The target was a flavodoxin-like domain-containing protein from Chloroflexota: MSNKILVTYASRFGSTAGVAEAIGKTLAEQGLTVEVLPMKEVKDLSAYQAVVAGSAINGGAWLPEAMQFVQAHQAELRVKPFAAFLVCMTLSMKNGEQYRSHVTTWMDPVRALVKPVSEGLFAGALDIGKIPSFSDRLKFRLSVLFGAWKEGDHRDWNSIRAWAAALPPLLSA

The starting design was a 66-residue, three-helix minibinder: SLEEDERDYRIAAELFAEQGAITREEAERTVRVAMRKITGTLDEADRRFIRRISPKFKEYYMTRFQ

The predicted pose of the binder on its target:
């Protein structure tokens, strides 16, 4: 359908997938036809009039597979409305808001390829049980014990839904 | 169990030391302080150690999961 919206994501620990699903649900509640897919399942963009794409952050950047997605579809993304979001542990910190001006610079490589019509910056979730690496689970358990990180869902669902609810006029332009 | 917890915290502390985030002396003290925390027997020196060492764990993850 020519008015279908793609919401697509790259996620390694699941919190970004949950953000993408909430965005998709919010857009659908606004009356849009929406498909939510992991980036690895997207074959081409010809079926979609607009794209919302997001990634978890690793090392101050979108995941490599997410950057590869934008590069591979750059020409199509440049002629469709394109909104971008990121999900990062940095904004999950107790004082995470003081890092927002730094976190927004992590979108720079995406902006260099395709200029988004809107950008969302979101905190993630730390669920140690979902981390696949045994050694990382143990290190996170120790880090949480000593207060370096706080386990839990730090996602601000109201902010995520508010960002998504403001997208439709930008996605039809 | 406490025995399983001590083993797990030791593995984690040794991994941080192996990766250069903390020294081996800090890793041994980390295990002792971790066990005192979960048994509710921290003293003030332990609390000062936690404040000093916790940023080293945070900094490791800031560079790897940011």
């Amino acid at each position: 359908m020519s008015n279908k919206i793609l919401v697509t994501y790259a996620s390694r620990f699941g919190s970004t997938a949950g953000v993408a699903e909430a965005i998709g649900k919010t857009l659908a509640e606004q009356g849009l036809t929406v498909e939510v897919l992991p980036m690895k399942e997207v074959k081409d963009l010809s079926a979609y009039q607009a794209v919302v794409a997001g990634s978890a952050i690793n090392g101050g950047a979108w995941l490599p597979e997410a950057m590869q997605f934008v590069q591979a579809h750059q020409a199509e993304l440049r002629v469709k409305p394109f909104a971008a979001f990121l999900v990062c542990m940095t904004l999950s910190m107790k004082n995470g808001e003081q890092y927002r001006s730094h976190v927004t610079t992590w979108m720079d490589p995406v902006r260099a390829l395709v200029k988004p019509v809107s950008e969302g910056l979101f905190a993630g979730a730390l669920d140690i049980g979902k981390i696949p690496s045994f050694s990382d689970r143990l290190k996170f358990r120790l880090s949480v014990l000593f207060g370096a990180w706080k386990e839990g869902d730090h996602r601000d669902w109201n902010s995520i839904r508010a960002w998504a609810a403001a997208l439709p006029p930008l996605l039809s332009a | 169990s406490l025995e399983e917890d001590e083993r797990d915290y030791r593995i984690a502390a040794e991994l941080f030391a192996e990766q250069g985030a903390i020294t081996r002396e800090e890793a041994e003290r980390t295990v002792r302080v971790a066990m005192r925390k979960i048994t509710g027997t921290l003293d003030e020196a332990d609390r000062r150690f936690i404040r000093r060492i916790s940023p080293k764990f945070k900094e490791y993850y800031m560079t790897r999961f940011q």

The site centred on a target helix presenting hydrophobic Leu138, Leu142, Leu145 and Phe146 beside charged Lys139 and Arg141. All three binder helices met this surface, and the third continued toward target Met93, Phe140 and Trp149. Below, residues numbered above 66 belong to the target, and the rest to the binder unless marked otherwise. All structures and binding effects were computed, not measured. Each candidate was built on, and compared with, the best design so far.

The first candidate, with tryptophan in place of Tyr61, left predicted affinity about the same and was not kept. The larger ring retained Lys139 and Phe140, reached Asp136 and hydrogen-bonded to Ser143, but lost Trp149. These gains and losses may have cancelled.

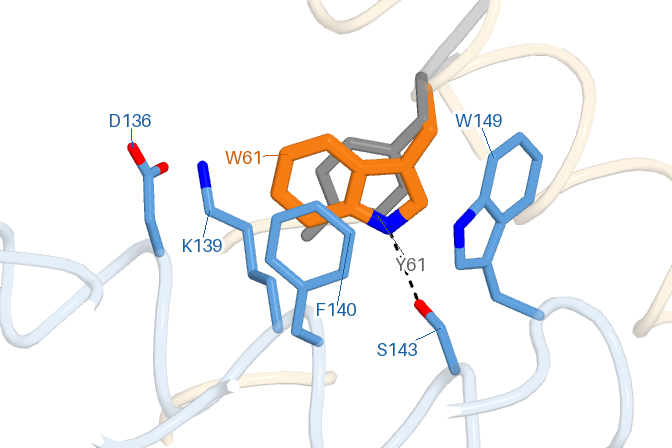
Tryptophan (orange) in place of Tyr61 (gray), with target Asp136, Lys139, Phe140, Ser143 and Trp149 (blue). Throughout, dashed lines are the polar contacts of just the one model drawn; the description keeps to bonds found in a majority of the models.

Leucine in place of Ala12 was predicted to diminish binding sharply. Alanine had nestled among Leu138, Lys139 and Leu142, whereas the mutant could not be placed reliably on the target. The space was probably too tight for leucine.

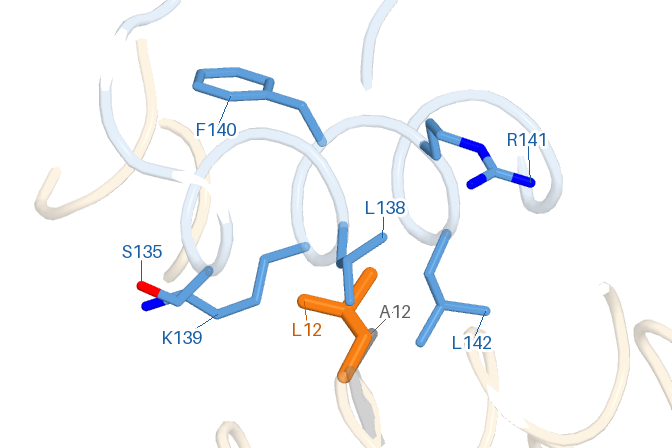
Leucine in place of Ala12, laid onto the earlier pose, with target Leu138, Lys139 and Leu142.

Aspartate in place of Gln19, together with alanine in place of Thr30, came out level in the prediction. At position 19, a hydrogen bond to Lys139 became a salt bridge, while position 30 kept Phe146 but no longer reached Leu142. Neither mutation was retained.

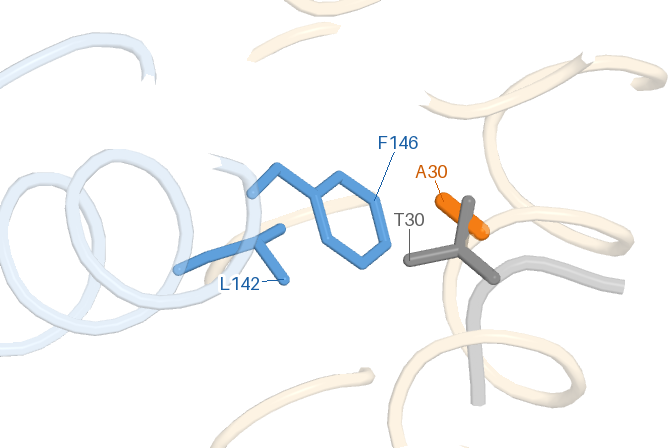
Alanine in place of Thr30, with target Leu142 and Phe146.

With tyrosine in place of Phe57 and histidine in place of Arg64, predicted affinity hardly moved. Tyrosine lost Ser143 but still covered Leu142 and Phe146. Arginine had only grazed target Asn58 and Gly59, so histidine's lack of a lasting contact probably cost little.

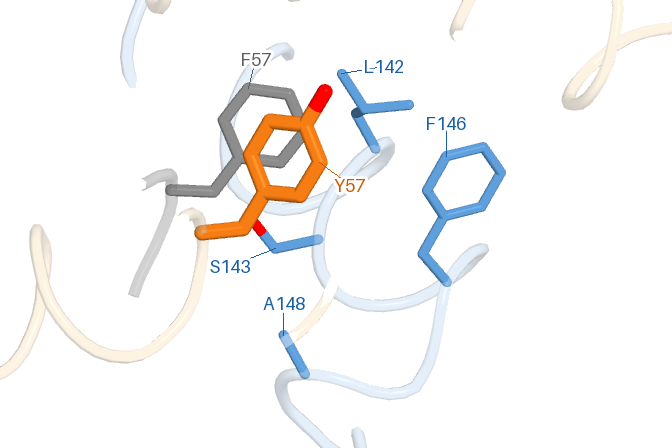
Tyrosine in place of Phe57, with target Leu142, Ser143 and Phe146.

Valine in place of Gln66 made no appreciable difference to predicted binding, and the starting design stood. The terminal glutamine had rested against Trp106, while valine only brushed target Phe13 and Ile57.

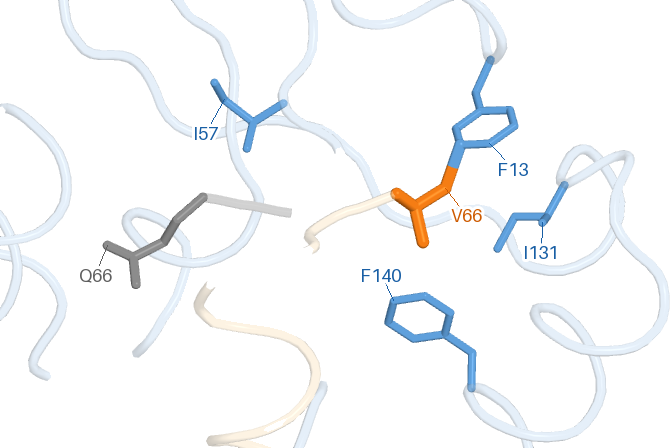
Valine in place of Gln66, the old binder laid onto the new pose, with target Phe13 and Ile57.

Valine in place of Met62, combined with glycine in place of Phe65, was predicted to stabilize the complex. Position 62 kept Met93 and exchanged Trp149 for Tyr99. Position 65 gave up packing against target Phe13 and Phe140 for backbone hydrogen bonds with target Gly59 and Gly60, and Gln66 now bonded to target Asn58 and the Met89 backbone. Glycine's flexibility plausibly let the tail settle against these loops, although neither mutation was tested alone. Both entered the best design so far.

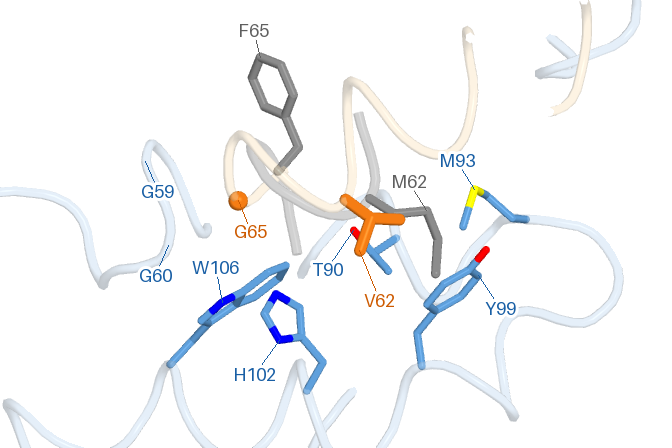
Glycine in place of Phe65 and valine in place of Met62, the old binder laid onto the new pose, with target Gly59, Gly60, Met93 and Tyr99.

A candidate carrying valine in place of Ile50 and phenylalanine in place of Val62 came out behind in the prediction. Position 50 still touched Phe146, while Phe62 kept Tyr99 but left Met93 for Thr90 and His102. Tyr60 also stopped packing against Lys139. Bulk at position 62 may have been responsible, but the effects were not separated.

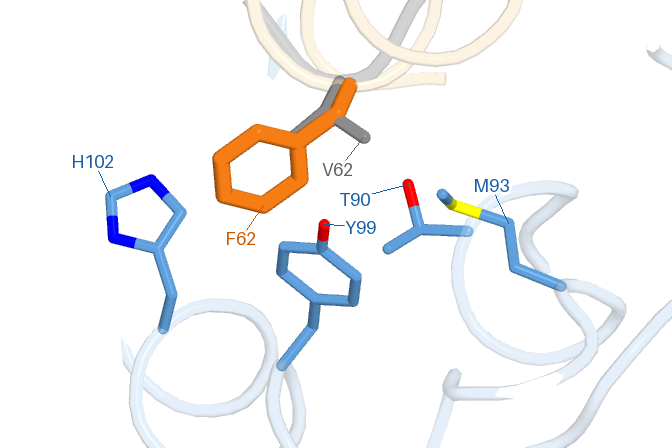
Phenylalanine in place of Val62, with target Thr90, Met93, Tyr99 and His102.

Leucine in place of Phe57 and phenylalanine in place of Tyr61 were together predicted to be neutral, and were set aside. Leu57 retained only Phe146. Phe61 lacked tyrosine's hydrogen bonds to the Lys139 and Phe140 backbone, yet lay against both residues and Trp149, suggesting that the ring mattered more than the hydroxyl.

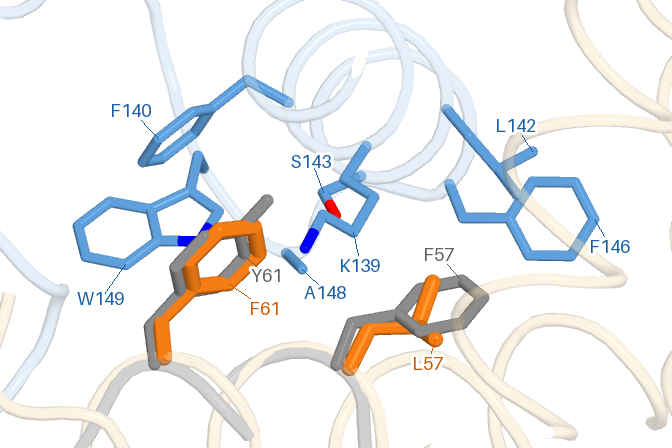
Phenylalanine in place of Tyr61 and leucine in place of Phe57, with target Lys139, Phe140, Phe146 and Trp149.

Tryptophan in place of Tyr61, now in the presence of Val62 and Gly65, was predicted to boost binding and was carried forward. It traded tyrosine's backbone hydrogen bonds for a bond to Ser143 and contacted Asp136, Lys139, Phe140 and Trp149. Lys58 also gained a hydrogen bond to the Lys94 backbone. This time the indole kept Trp149, which may explain why a previously neutral mutation helped.

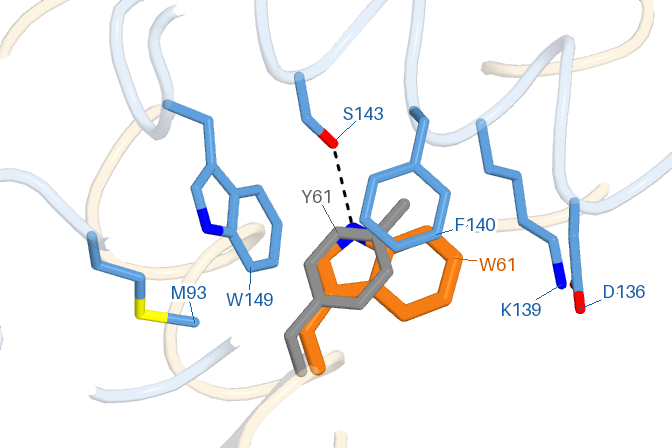
Tryptophan in place of Tyr61, with target Asp136, Lys139, Phe140, Ser143 and Trp149.

With tryptophan in place of Lys58 and asparagine in place of Trp61, predicted affinity was far lower. Trp58 touched Met93, Tyr99 and Trp149 but surrendered Ala148 and the bond to Lys94. Asn61 kept only Trp149. Either set of losses could have contributed.

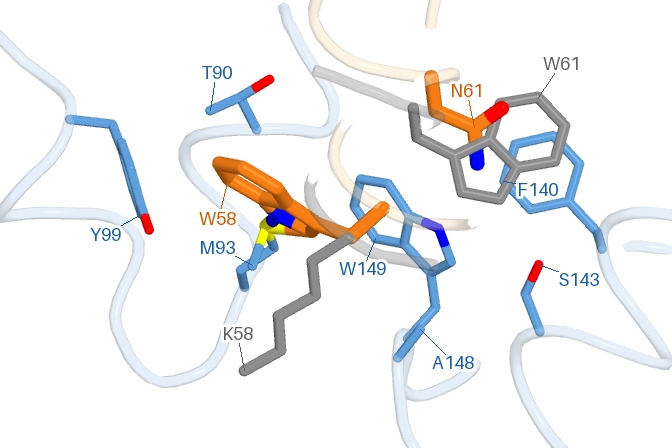
Tryptophan in place of Lys58 and asparagine in place of Trp61, with target Met93, Tyr99, Phe140 and Trp149.

Valine in place of Gln66, tried on the design containing Trp61, Val62 and Gly65, came out ahead in the prediction and was kept. The hydrogen bond to target Asn58 disappeared, but backbone pairing with Met89 and Thr90 persisted, and valine added packing against Met89 and Trp149. The repositioned tail seemingly offered a hydrophobic niche that valine had not reached in the starting design.

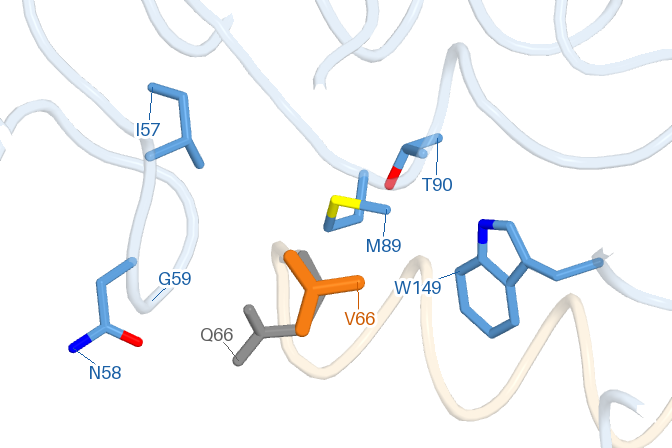
Valine in place of Gln66, with target Asn58, Met89, Thr90 and Trp149.

Methionine in place of Val66 was predicted to destabilize the complex. The backbone pairing survived, but the longer side chain lay against Phe140 instead of Met89 and Trp149. The niche apparently suited a compact, branched residue, and hydrophobicity alone was not enough.

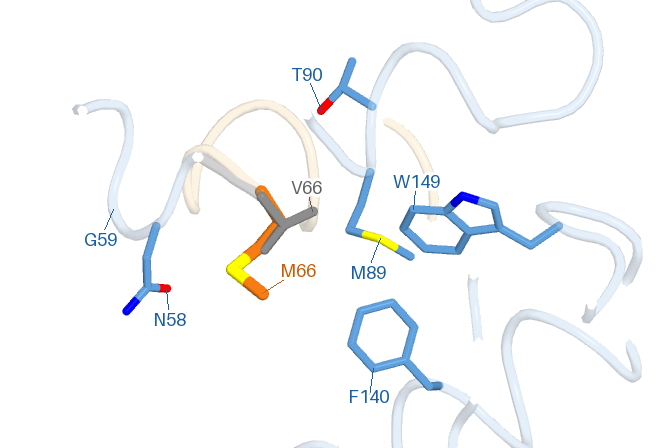
Methionine in place of Val66, with target Met89, Thr90, Phe140 and Trp149.

Isoleucine in place of Lys37 left the prediction essentially unchanged and was not adopted. It stayed against Leu145 and added Phe146, perhaps offsetting the loss of lysine's hydrogen bond to the Leu145 backbone.

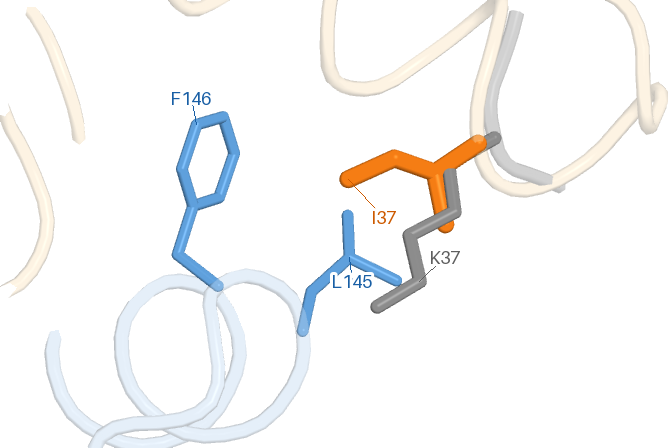
Isoleucine in place of Lys37, with target Leu145 and Phe146.

On its own, asparagine in place of Trp61 came out far behind in the prediction. The small polar side chain held Trp149 but lost Asp136, Lys139, Phe140 and Ser143, and the salt bridge from Arg64 to Asp136 also disappeared. This mutation was thus sufficient for a large predicted loss without a mutation at position 58, probably because asparagine could not fill the space of an aromatic ring.

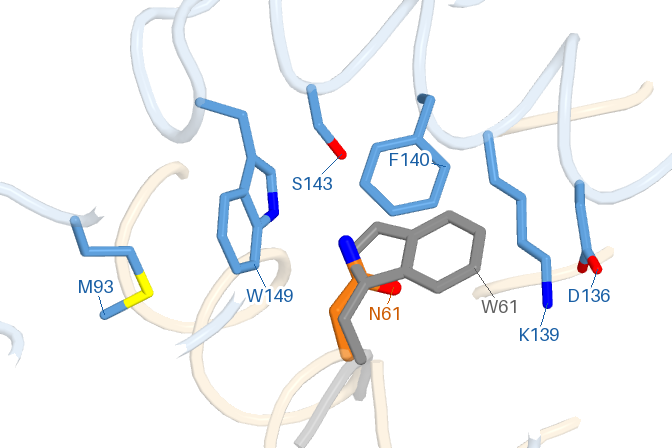
Asparagine in place of Trp61, with target Asp136, Lys139, Phe140, Ser143 and Trp149.

Phenylalanine in place of both Leu15 and Tyr60 gave a predicted affinity similar to that of the best design so far. Position 15 kept Lys139 but lost Ser135, Phe60 made no persistent contact, and the hydrogen bonds from positions 19 and 60 to Lys139 were lost. The contacts did not explain why this cost so little.

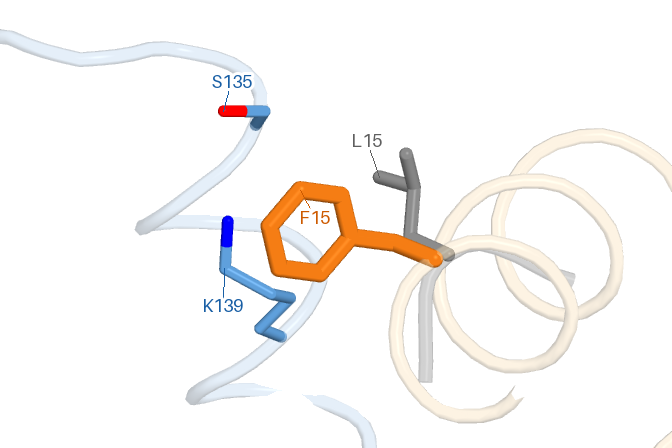
Phenylalanine in place of Leu15, with target Ser135 and Lys139.

Glycine in place of Lys58 was predicted to destabilize the complex severely. Lysine had lain along Met93 and Ala148 and bonded to the Lys94 backbone. Glycine did neither, and Val66 lost Trp149 as well. Unlike position 65 in the tail, this position lay within the third helix, which glycine may also have loosened.

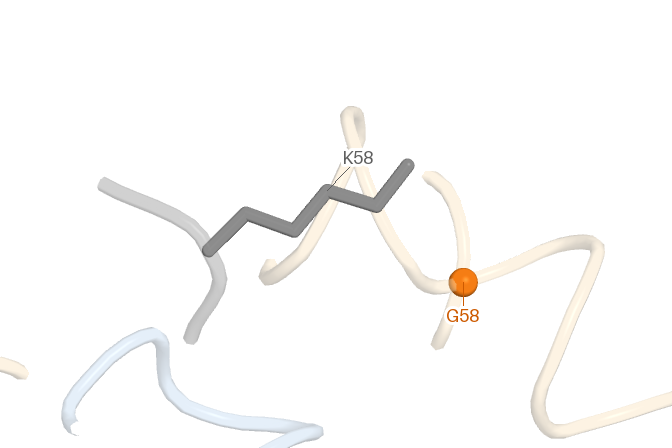
Glycine in place of Lys58, the old binder laid onto the new pose, with no target residue near enough to draw.

Leucine in place of Ile50 had no clear effect on predicted binding and was not kept. Both isomers rested against Phe146, which appeared indifferent to their branching.

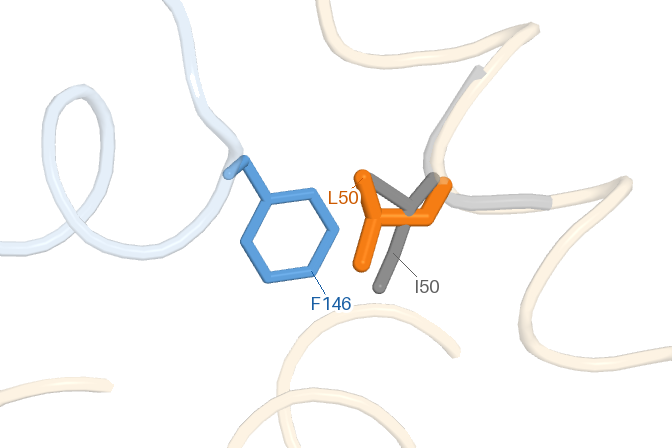
Leucine in place of Ile50, with target Phe146.

With methionine in place of Ile38, the candidate drew level in the prediction and was not adopted. Isoleucine had packed against Leu145, whereas methionine only skimmed it, suggesting that this contact contributed little.

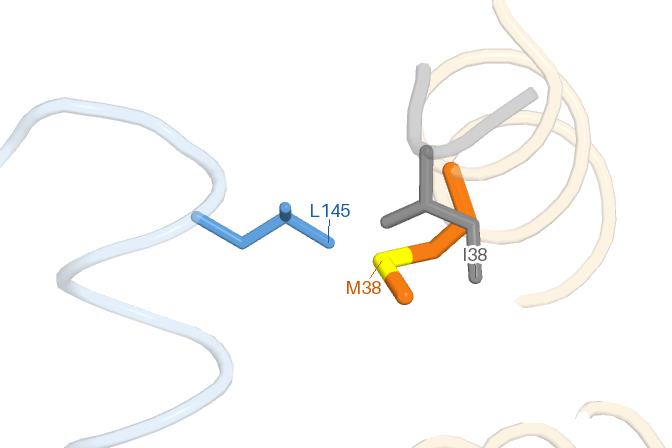
Methionine in place of Ile38, with target Leu145.

The best design overall carried tryptophan in place of Tyr61, valine in place of Met62, glycine in place of Phe65 and valine in place of Gln66. Its predicted affinity was far higher than that of the starting design, and its interface was modelled with confidence.

Its sequence was: SLEEDERDYRIAAELFAEQGAITREEAERTVRVAMRKITGTLDEADRRFIRRISPKFKEYWVTRGV

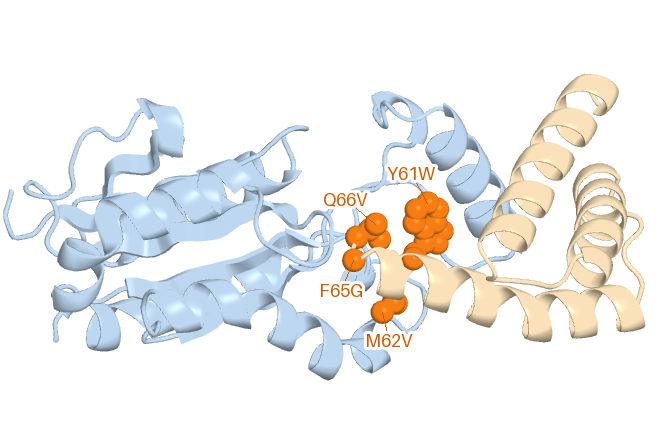
The final complex, with the target pale blue, the binder pale orange and side chains differing from the start as orange spheres.

Taken together, the predictions favored a binder that covered the target's hydrophobic helix and engaged the adjoining loops. Tyr9, Phe16, Val33, Ile50, Ile53 and Phe57 supplied nonpolar cover for Leu142, Leu145 and Phe146, while acidic Asp5 and Asp8 paired with Arg141 and a small residue fitted at position 12. Several mutations around this face were tolerated, but none improved the prediction.

The predicted gains arose at the binder's C-terminal end. The favored arrangement kept lysine at position 58, reaching Met93 and Lys94, and placed an aromatic ring at 61, preferably tryptophan once the tail had moved. It combined valine at 62 with glycine at 65, whose backbone bonded to target Gly59 and Gly60, and ended in a compact valine against Met89 and Trp149. The predictions argued against bulk at position 12, glycine at 58, a small polar residue at 61, methionine at 66 and, less certainly, phenylalanine at 62.